Methionine is the signature residue of this site: its flexible, sulfur-bearing side chain turns up again and again across the strands and in a neighbouring loop, among histidines and a few charged groups. Our target is the copper chaperone PCu(A)C from Gallaecimonas, possibly a single domain of it.

Here is the target sequence: MKYSIGFLLLASLGLAAEPLAVDGPWVRLMPPGVNMTAAYMTLRNQGDSPLTIEAVRSPEASSVMLHGYRQDGDKVRMTHLDSLTLAPHQTQVLEPGALHLMVMGLSAPLAVDKPLTLTLYFSDGRTQDILARPRSSQ

And here is our starting point, a helical minibinder of 75 residues: DRADRFLRRAIEKLFDPGDPKGERALRLARKLVEAGDDPEERRRVLREAADDEEVRDVLIAVFLAYQDREEEERR

A model of the two together, with the target as the first chain:
Amino acid sequence: MKYSIGFLLLASLGLAAEPLAVDGPWVRLMPPGVNMTAAYMTLRNQGDSPLTIEAVRSPEASSVMLHGYRQDGDKVRMTHLDSLTLAPHQTQVLEPGALHLMVMGLSAPLAVDKPLTLTLYFSDGRTQDILARPRSSQ
Amino acid sequence: DRADRFLRRAIEKLFDPGDPKGERALRLARKLVEAGDDPEERRRVLREAADDEEVRDVLIAVFLAYQDREEEERR
Repeated sequence: MKYSIGFLLLASLGLAAEPLAVDGPWVRLMPPGVNMTAAYMTLRNQGDSPLTIEAVRSPEASSVMLHGYRQDGDKVRMTHLDSLTLAPHQTQVLEPGALHLMVMGLSAPLAVDKPLTLTLYFSDGRTQDILARPRSSQ
Repeated sequence: DRADRFLRRAIEKLFDPGDPKGERALRLARKLVEAGDDPEERRRVLREAADDEEVRDVLIAVFLAYQDREEEERR
């Protein structure tokens, strides 16, 4: 809010919205020796066009993958999703036991007061950083 | 015990009876739970799964579900 009124209107519109609204991002604390975990959040597409997340990365992990489940008869199959598309104004919940981000190869143990950085990569070339709060499984 | 029943049921949701990957994932999940607070044993178990991405992913998913169950029982 340090621009001229006319410029601030244009700049504010350009800076006013990330591609997704992200609610409650958190990552599960794991016992020492476990270098893998899962991250959860609610994603809301704020725009009038579909958004496709084509990758998720973290500087603090070797890889991040979208994992989901699908029913196959009376079995549940784990699936890796190469991408996730949210329709205009769609809300997508990532939660335990459902769609989630699998975080692998953590370079250091998670700590309650050290958020994990997750970067979403969209098919249109944009990125969005998310700070996921580590939470104890106690 | 209750932990073993939970692990077995979780694996049975994911694999047909007798599937070698399911049997391996169950064996490793047991070891991971039995490791308790021993981080060296946990690392060893996770490295044992590292050569098969499906076994590794299932092992972690089952362990996360187990942790959720433990959290529920504390609260």

Every structure and binding effect we discuss is computed rather than measured, and may be mistaken. Each step makes its replacements in the parent sequence, the best design up to that point, and is judged against it.

## Step 1: Position 46

Here's my read on Leu46→Tyr: probably a large loss in affinity. In the parent sequence, this leucine on the binder's third helix rests against the target's loop residue Val34. With tyrosine, the model cannot place the binder reliably. I infer that the ring is too bulky for this spot, and we keep leucine.

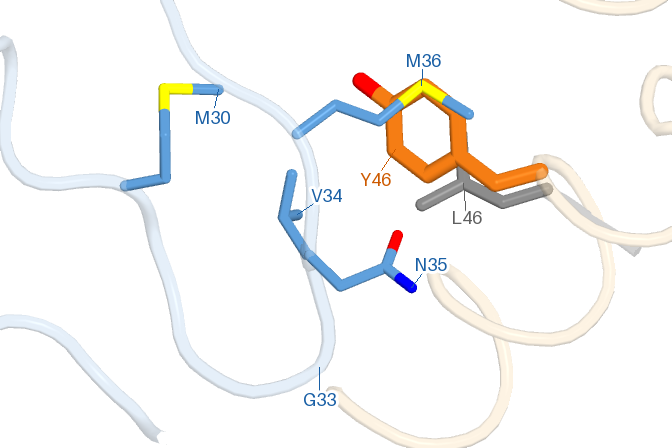
Leu46→Tyr near the target's Val34 and Met36, with the old side chain in gray, the new one in orange and target residues in blue. These views use one predicted model apiece and draw its polar contacts as dashes; a bond that most other predictions lack is treated as absent in the text.

## Step 2: Position 56

The Arg56→Thr variant of the binder is predicted to keep its affinity. Both side chains reach the target's Met36 from the fourth helix, suggesting that this contact needs no positive charge. Elsewhere, the binder's Glu53 picks up the target's Met65 and His67, while its Ala61 leaves Met78. The parent sequence stands.

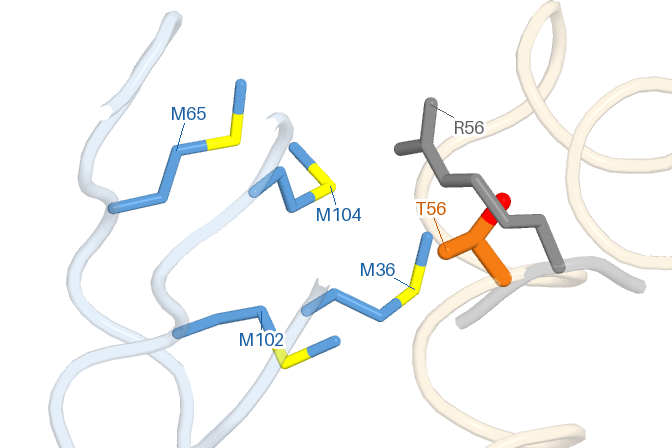
Arg56→Thr with the target's Met36, Met65, Met102 and Met104.

## Step 3: Position 67

With Gln67→Leu, the computed affinity of the binder for the target rises sharply. The glutamine, on the fourth helix, only grazes the target's Arg28 and Pro31. Leucine settles against Met30 and Pro31, and the binder's Glu71 gains a hydrogen bond to the target's Ser137 backbone. Methionine and proline offer a greasy surface, which plausibly suits leucine better than a polar amide. This becomes the parent sequence.

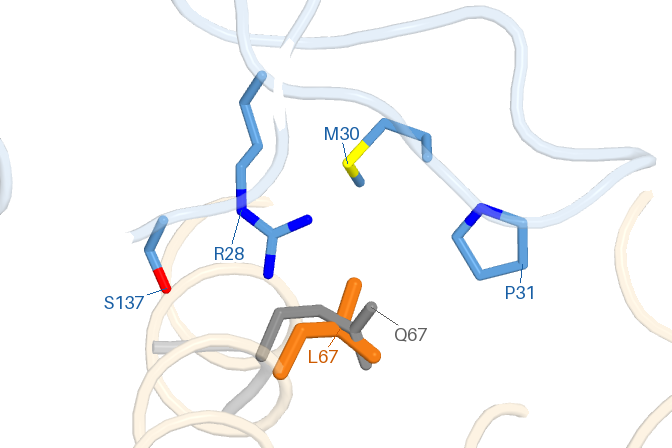
Gln67→Leu beside the target's Arg28, Met30 and Pro31.

## Step 4: Position 61

For the mutant Ala61→Arg, predicted target binding is diminished. The fourth-helix alanine touches the target's Met78, whereas arginine reaches Tyr69. Farther along, the binder's Leu67 loses Met30, and its Glu71 loses both a salt bridge to Arg28 and the bond to Ser137. In this background, those losses may outweigh the new contact. Alanine stays.

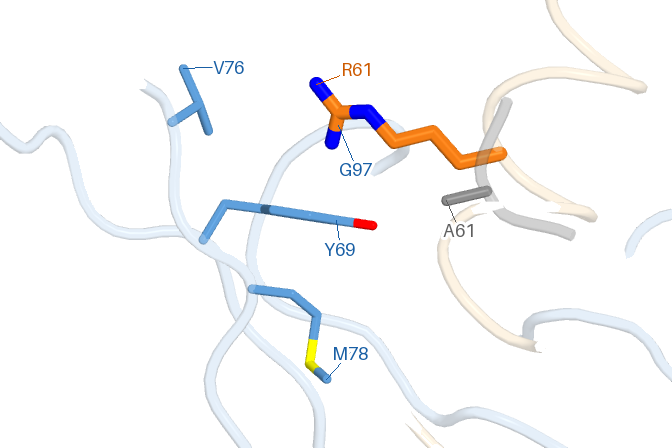
Ala61→Arg with the target's Tyr69 and Met78.

## Step 5: Positions 57 and 67

My read on Asp57→Val + Leu67→Phe is a probable steep drop in affinity. The binder's Asp57 lies against the target's His67 and Met78 and hydrogen-bonds to His80. Valine keeps the packing and adds Met102, but cannot make that bond. The binder's Phe67 holds Pro31 and lets go of Met30. Either replacement could be responsible, and we take neither.

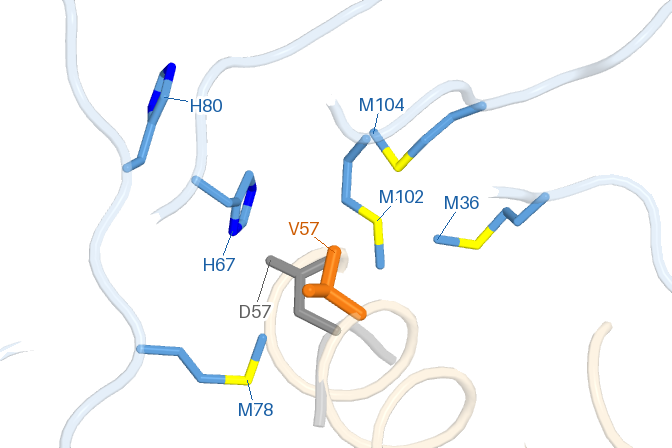
Asp57→Val among the target's His67, Met78, His80 and Met102.

## Step 6: Position 14

The Leu14→His variant gains affinity in the prediction. Leucine, at the end of the binder's first helix, simply leans on the target's Val76. Histidine preserves that contact and adds a hydrogen bond to the Val76 backbone, while its own backbone bonds to Arg77. An exposed strand offers polar backbone groups, so a ring that can both pack and bond seems a natural fit. We carry His14 forward.

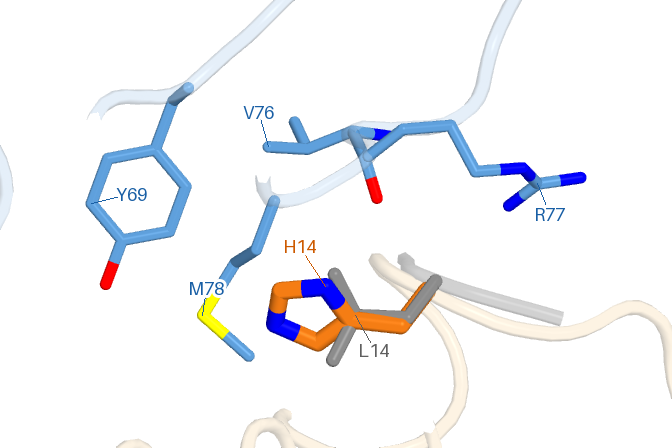
Leu14→His next to the target's Val76 and Arg77.

## Step 7: Position 16

With Asp16→Ser, the modelled affinity stays about where it was. This binder loop aspartate forms a salt bridge with the target's Lys75, but also sits near the negative Asp74. Serine merely brushes Lys75. Perhaps removing an attraction and a repulsion together evens out. We retain aspartate.

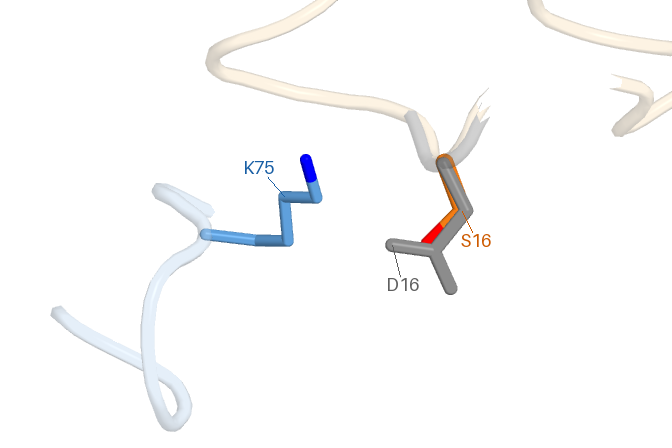
Asp16→Ser near the target's Lys75.

## Step 8: Position 15

In the mutant Phe15→Asp, computed target binding is weakened. The phenylalanine, in the same binder loop, hardly reaches the target's Lys75, and aspartate only skims Lys75 and Arg77. The binder even gains contacts elsewhere, so the interface does not explain this result. Phenylalanine remains.

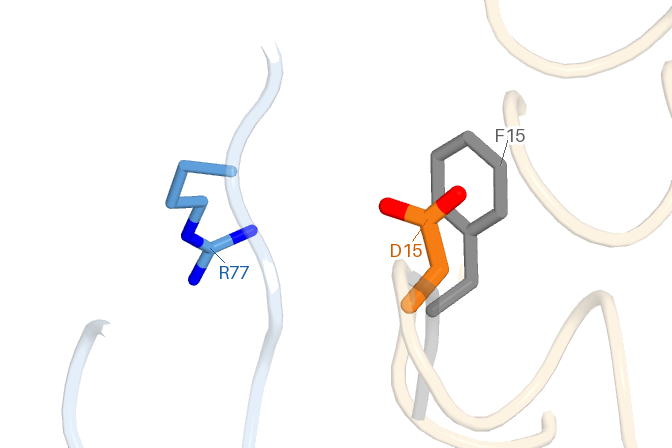
Phe15→Asp near the target's Arg77.

## Step 9: Position 71

Here's how I read Glu71→Arg: probably a large loss in affinity. Late in the fourth helix, the glutamate pairs with the target's Arg28 and hydrogen-bonds to Ser136 and Ser137. Arginine still touches Ser137, but gives up those bonds and brings positive charge close to Arg28. Turning attraction into repulsion is the likely cost, and we leave glutamate in place.

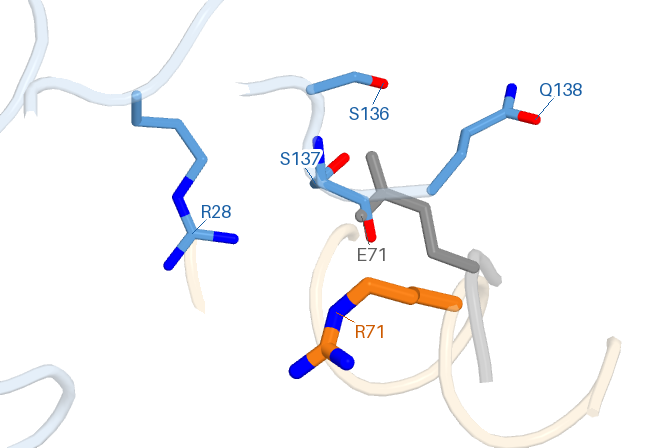
Glu71→Arg with the target's Arg28, Ser136 and Ser137.

## Step 10: Positions 14 and 56

The His14→Leu + Arg56→Pro variant is predicted to lose much of its affinity. In the parent sequence, these residues engage the target's Val76 and Arg77, and its Met36, respectively; now no dependable bound arrangement emerges. Earlier designs dock with Leu14, so I suspect the proline, which tends to disrupt helices, though it is never tested alone. Both replacements are dropped.

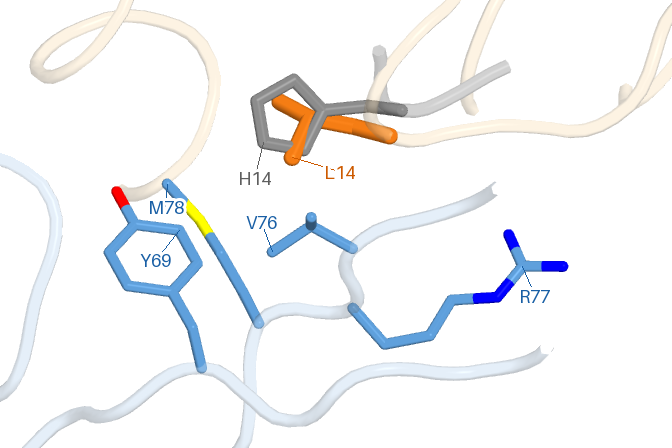
His14→Leu beside the target's Val76 and Arg77.

## Step 11: Positions 56 and 61

With Arg56→Ala + Ala61→Arg, predicted affinity rises. The binder's Ala56 keeps the target's Met36 and adds Met104, while its Arg61 trades Met78 for Tyr69. The binder's Leu46 also gains Met36, its Asp16 switches from Lys75 to Arg77, and its Asp57 loses the His80 bond.

Remember that Arg61 alone fares worse in step 4. A smaller residue at 56 may let the helix settle in a way that accommodates it. But Ala56 is never tested alone, and His14 has arrived since, so the credit belongs to the pair in this background. Both join the parent sequence.

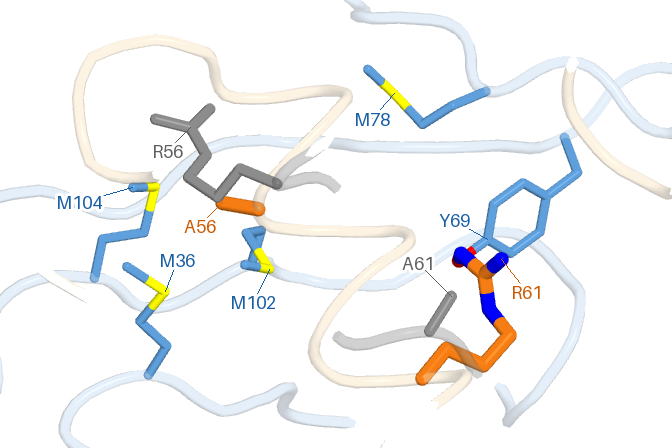
Arg56→Ala + Ala61→Arg with the target's Met36, Tyr69, Met78 and Met104.

## Step 12: Positions 42 and 49

For the mutant Arg42→His + Ala49→Lys, modelled target binding is reduced. On the third helix, Arg42 lies along the target's Pro31 and Gly33 and hydrogen-bonds to the Pro32 backbone. Histidine adds Val34 but loses that bond. Neither residue at 49 makes lasting contact, and the binder's Ala56 slips off both its methionines. The lost bond may matter, but we cannot separate the replacements, and neither is kept.

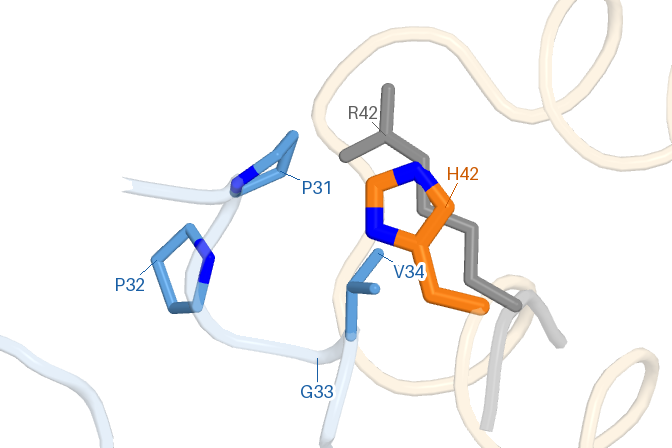
Arg42→His along the target's loop from Pro31 to Val34.

## Step 13: Position 46

My read on Leu46→Val is probably no real difference in affinity. Valine touches the target's Val34 and Met36, just as leucine now does. Set beside the tyrosine result, this suggests that the site tolerates a smaller side chain more readily than a bulky ring. Leucine stays.

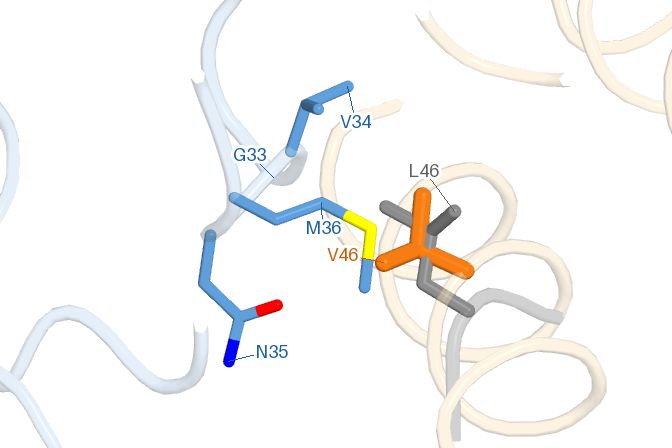
Leu46→Val beside the target's Val34 and Met36.

## Step 14: Positions 46 and 61

The Leu46→Ile + Arg61→Tyr variant loses affinity in the model. Isoleucine preserves the contacts with the target's Val34 and Met36, and tyrosine keeps Tyr69 while adding Gly97. However, the binder's Ala56 loses Met104 and its Asp57 loses Tyr69. The new ring may unsettle the fourth helix, although neither replacement is isolated. We keep the parent sequence.

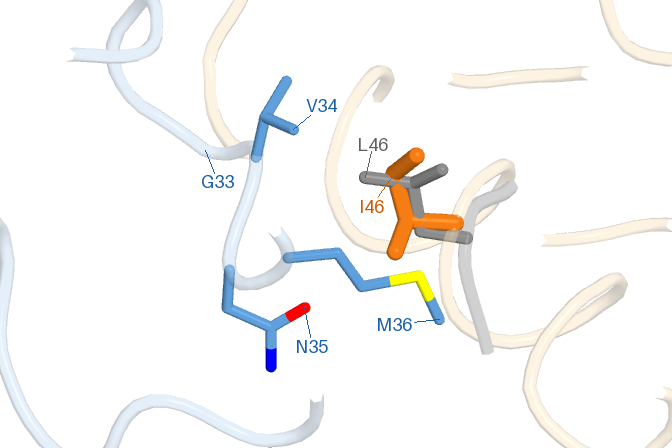
Leu46→Ile beside the target's Val34 and Met36.

## Step 15: Position 60

With Ile60→Val, the expected affinity is essentially unchanged. From the fourth helix, isoleucine contacts the target's Met30 and Met36, while valine contacts Met36 and Met102. Flexible methionines can plausibly accommodate either branched side chain. We stay with isoleucine.

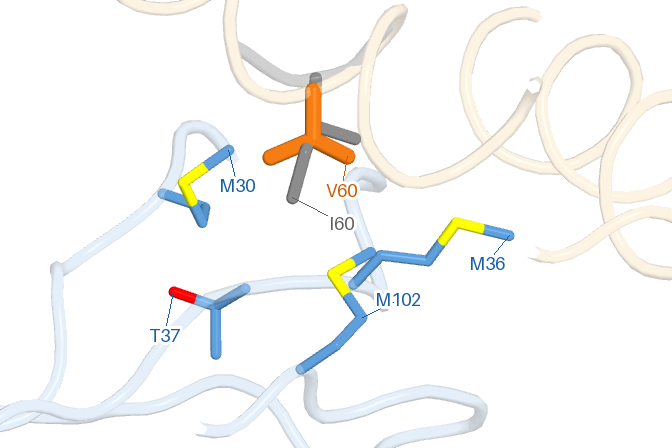
Ile60→Val among the target's Met30, Met36 and Met102.

## Step 16: Position 43

In the mutant Arg43→Thr, predicted target binding is preserved. The third-helix arginine rests on the target's Gly33, whereas threonine hydrogen-bonds to that glycine's backbone through both its side chain and its main chain. Exposed bonds compete with water, which may be why they bring no clear benefit. Arginine is retained.

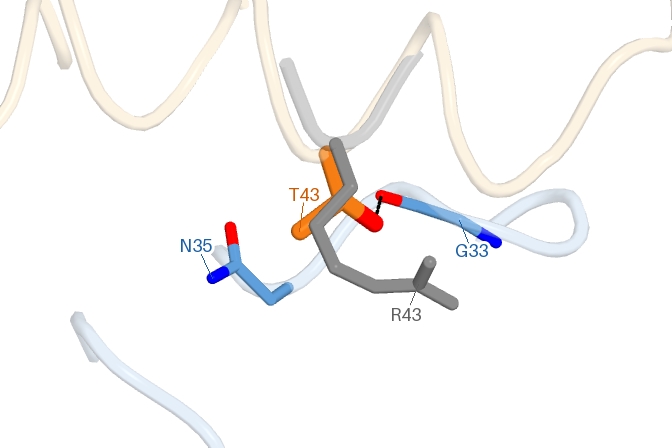
Arg43→Thr near the target's Gly33 and Asn35.

## What this target asks of a binder

The best design comes from step 11. It carries Leu14→His + Arg56→Ala + Ala61→Arg + Gln67→Leu, and its predicted binding is far better than at the start, with a confidently modelled interface.

Its sequence is: DRADRFLRRAIEKHFDPGDPKGERALRLARKLVEAGDDPEERRRVLREAADDEEVADVLIRVFLAYLDREEEERR

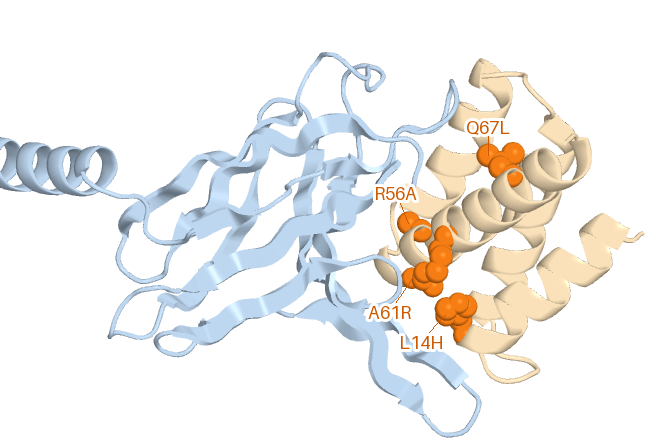
The final complex, with the target in pale blue, the binder in pale orange and the side chains that differ from the start as orange spheres.

The predictions favor compact, nonpolar side chains over the target's methionine-rich surface. Leucine at binder position 67, against Pro31, gives the largest computed gain. Leu64 and isoleucine or valine at 60 cover the neighbouring methionines, and leucine or valine at 46 meets Val34 and Met36. Alanine at 56 and arginine at 61 are favored as a pair.

Around that packing, the models favor well-matched polar groups. The binder's His14 bonds to the Val76 backbone, and its Arg42 to the Pro32 backbone. Its Glu53 and Asp57 engage the target's histidines, although their individual worth is untested. Near the target's Arg28, acidic residues are preferred: Asp68 holds the salt bridge in the final model, and glutamate at 71 fares far better than arginine, even though it makes no steady contact in that last structure.

Positions 16 and 43 appear forgiving. The predictions argue against tyrosine at 46, aspartate at 15 and positive charge at 71, and, less directly, against proline at 56 or giving up the hydrogen bonds at 42 and 57.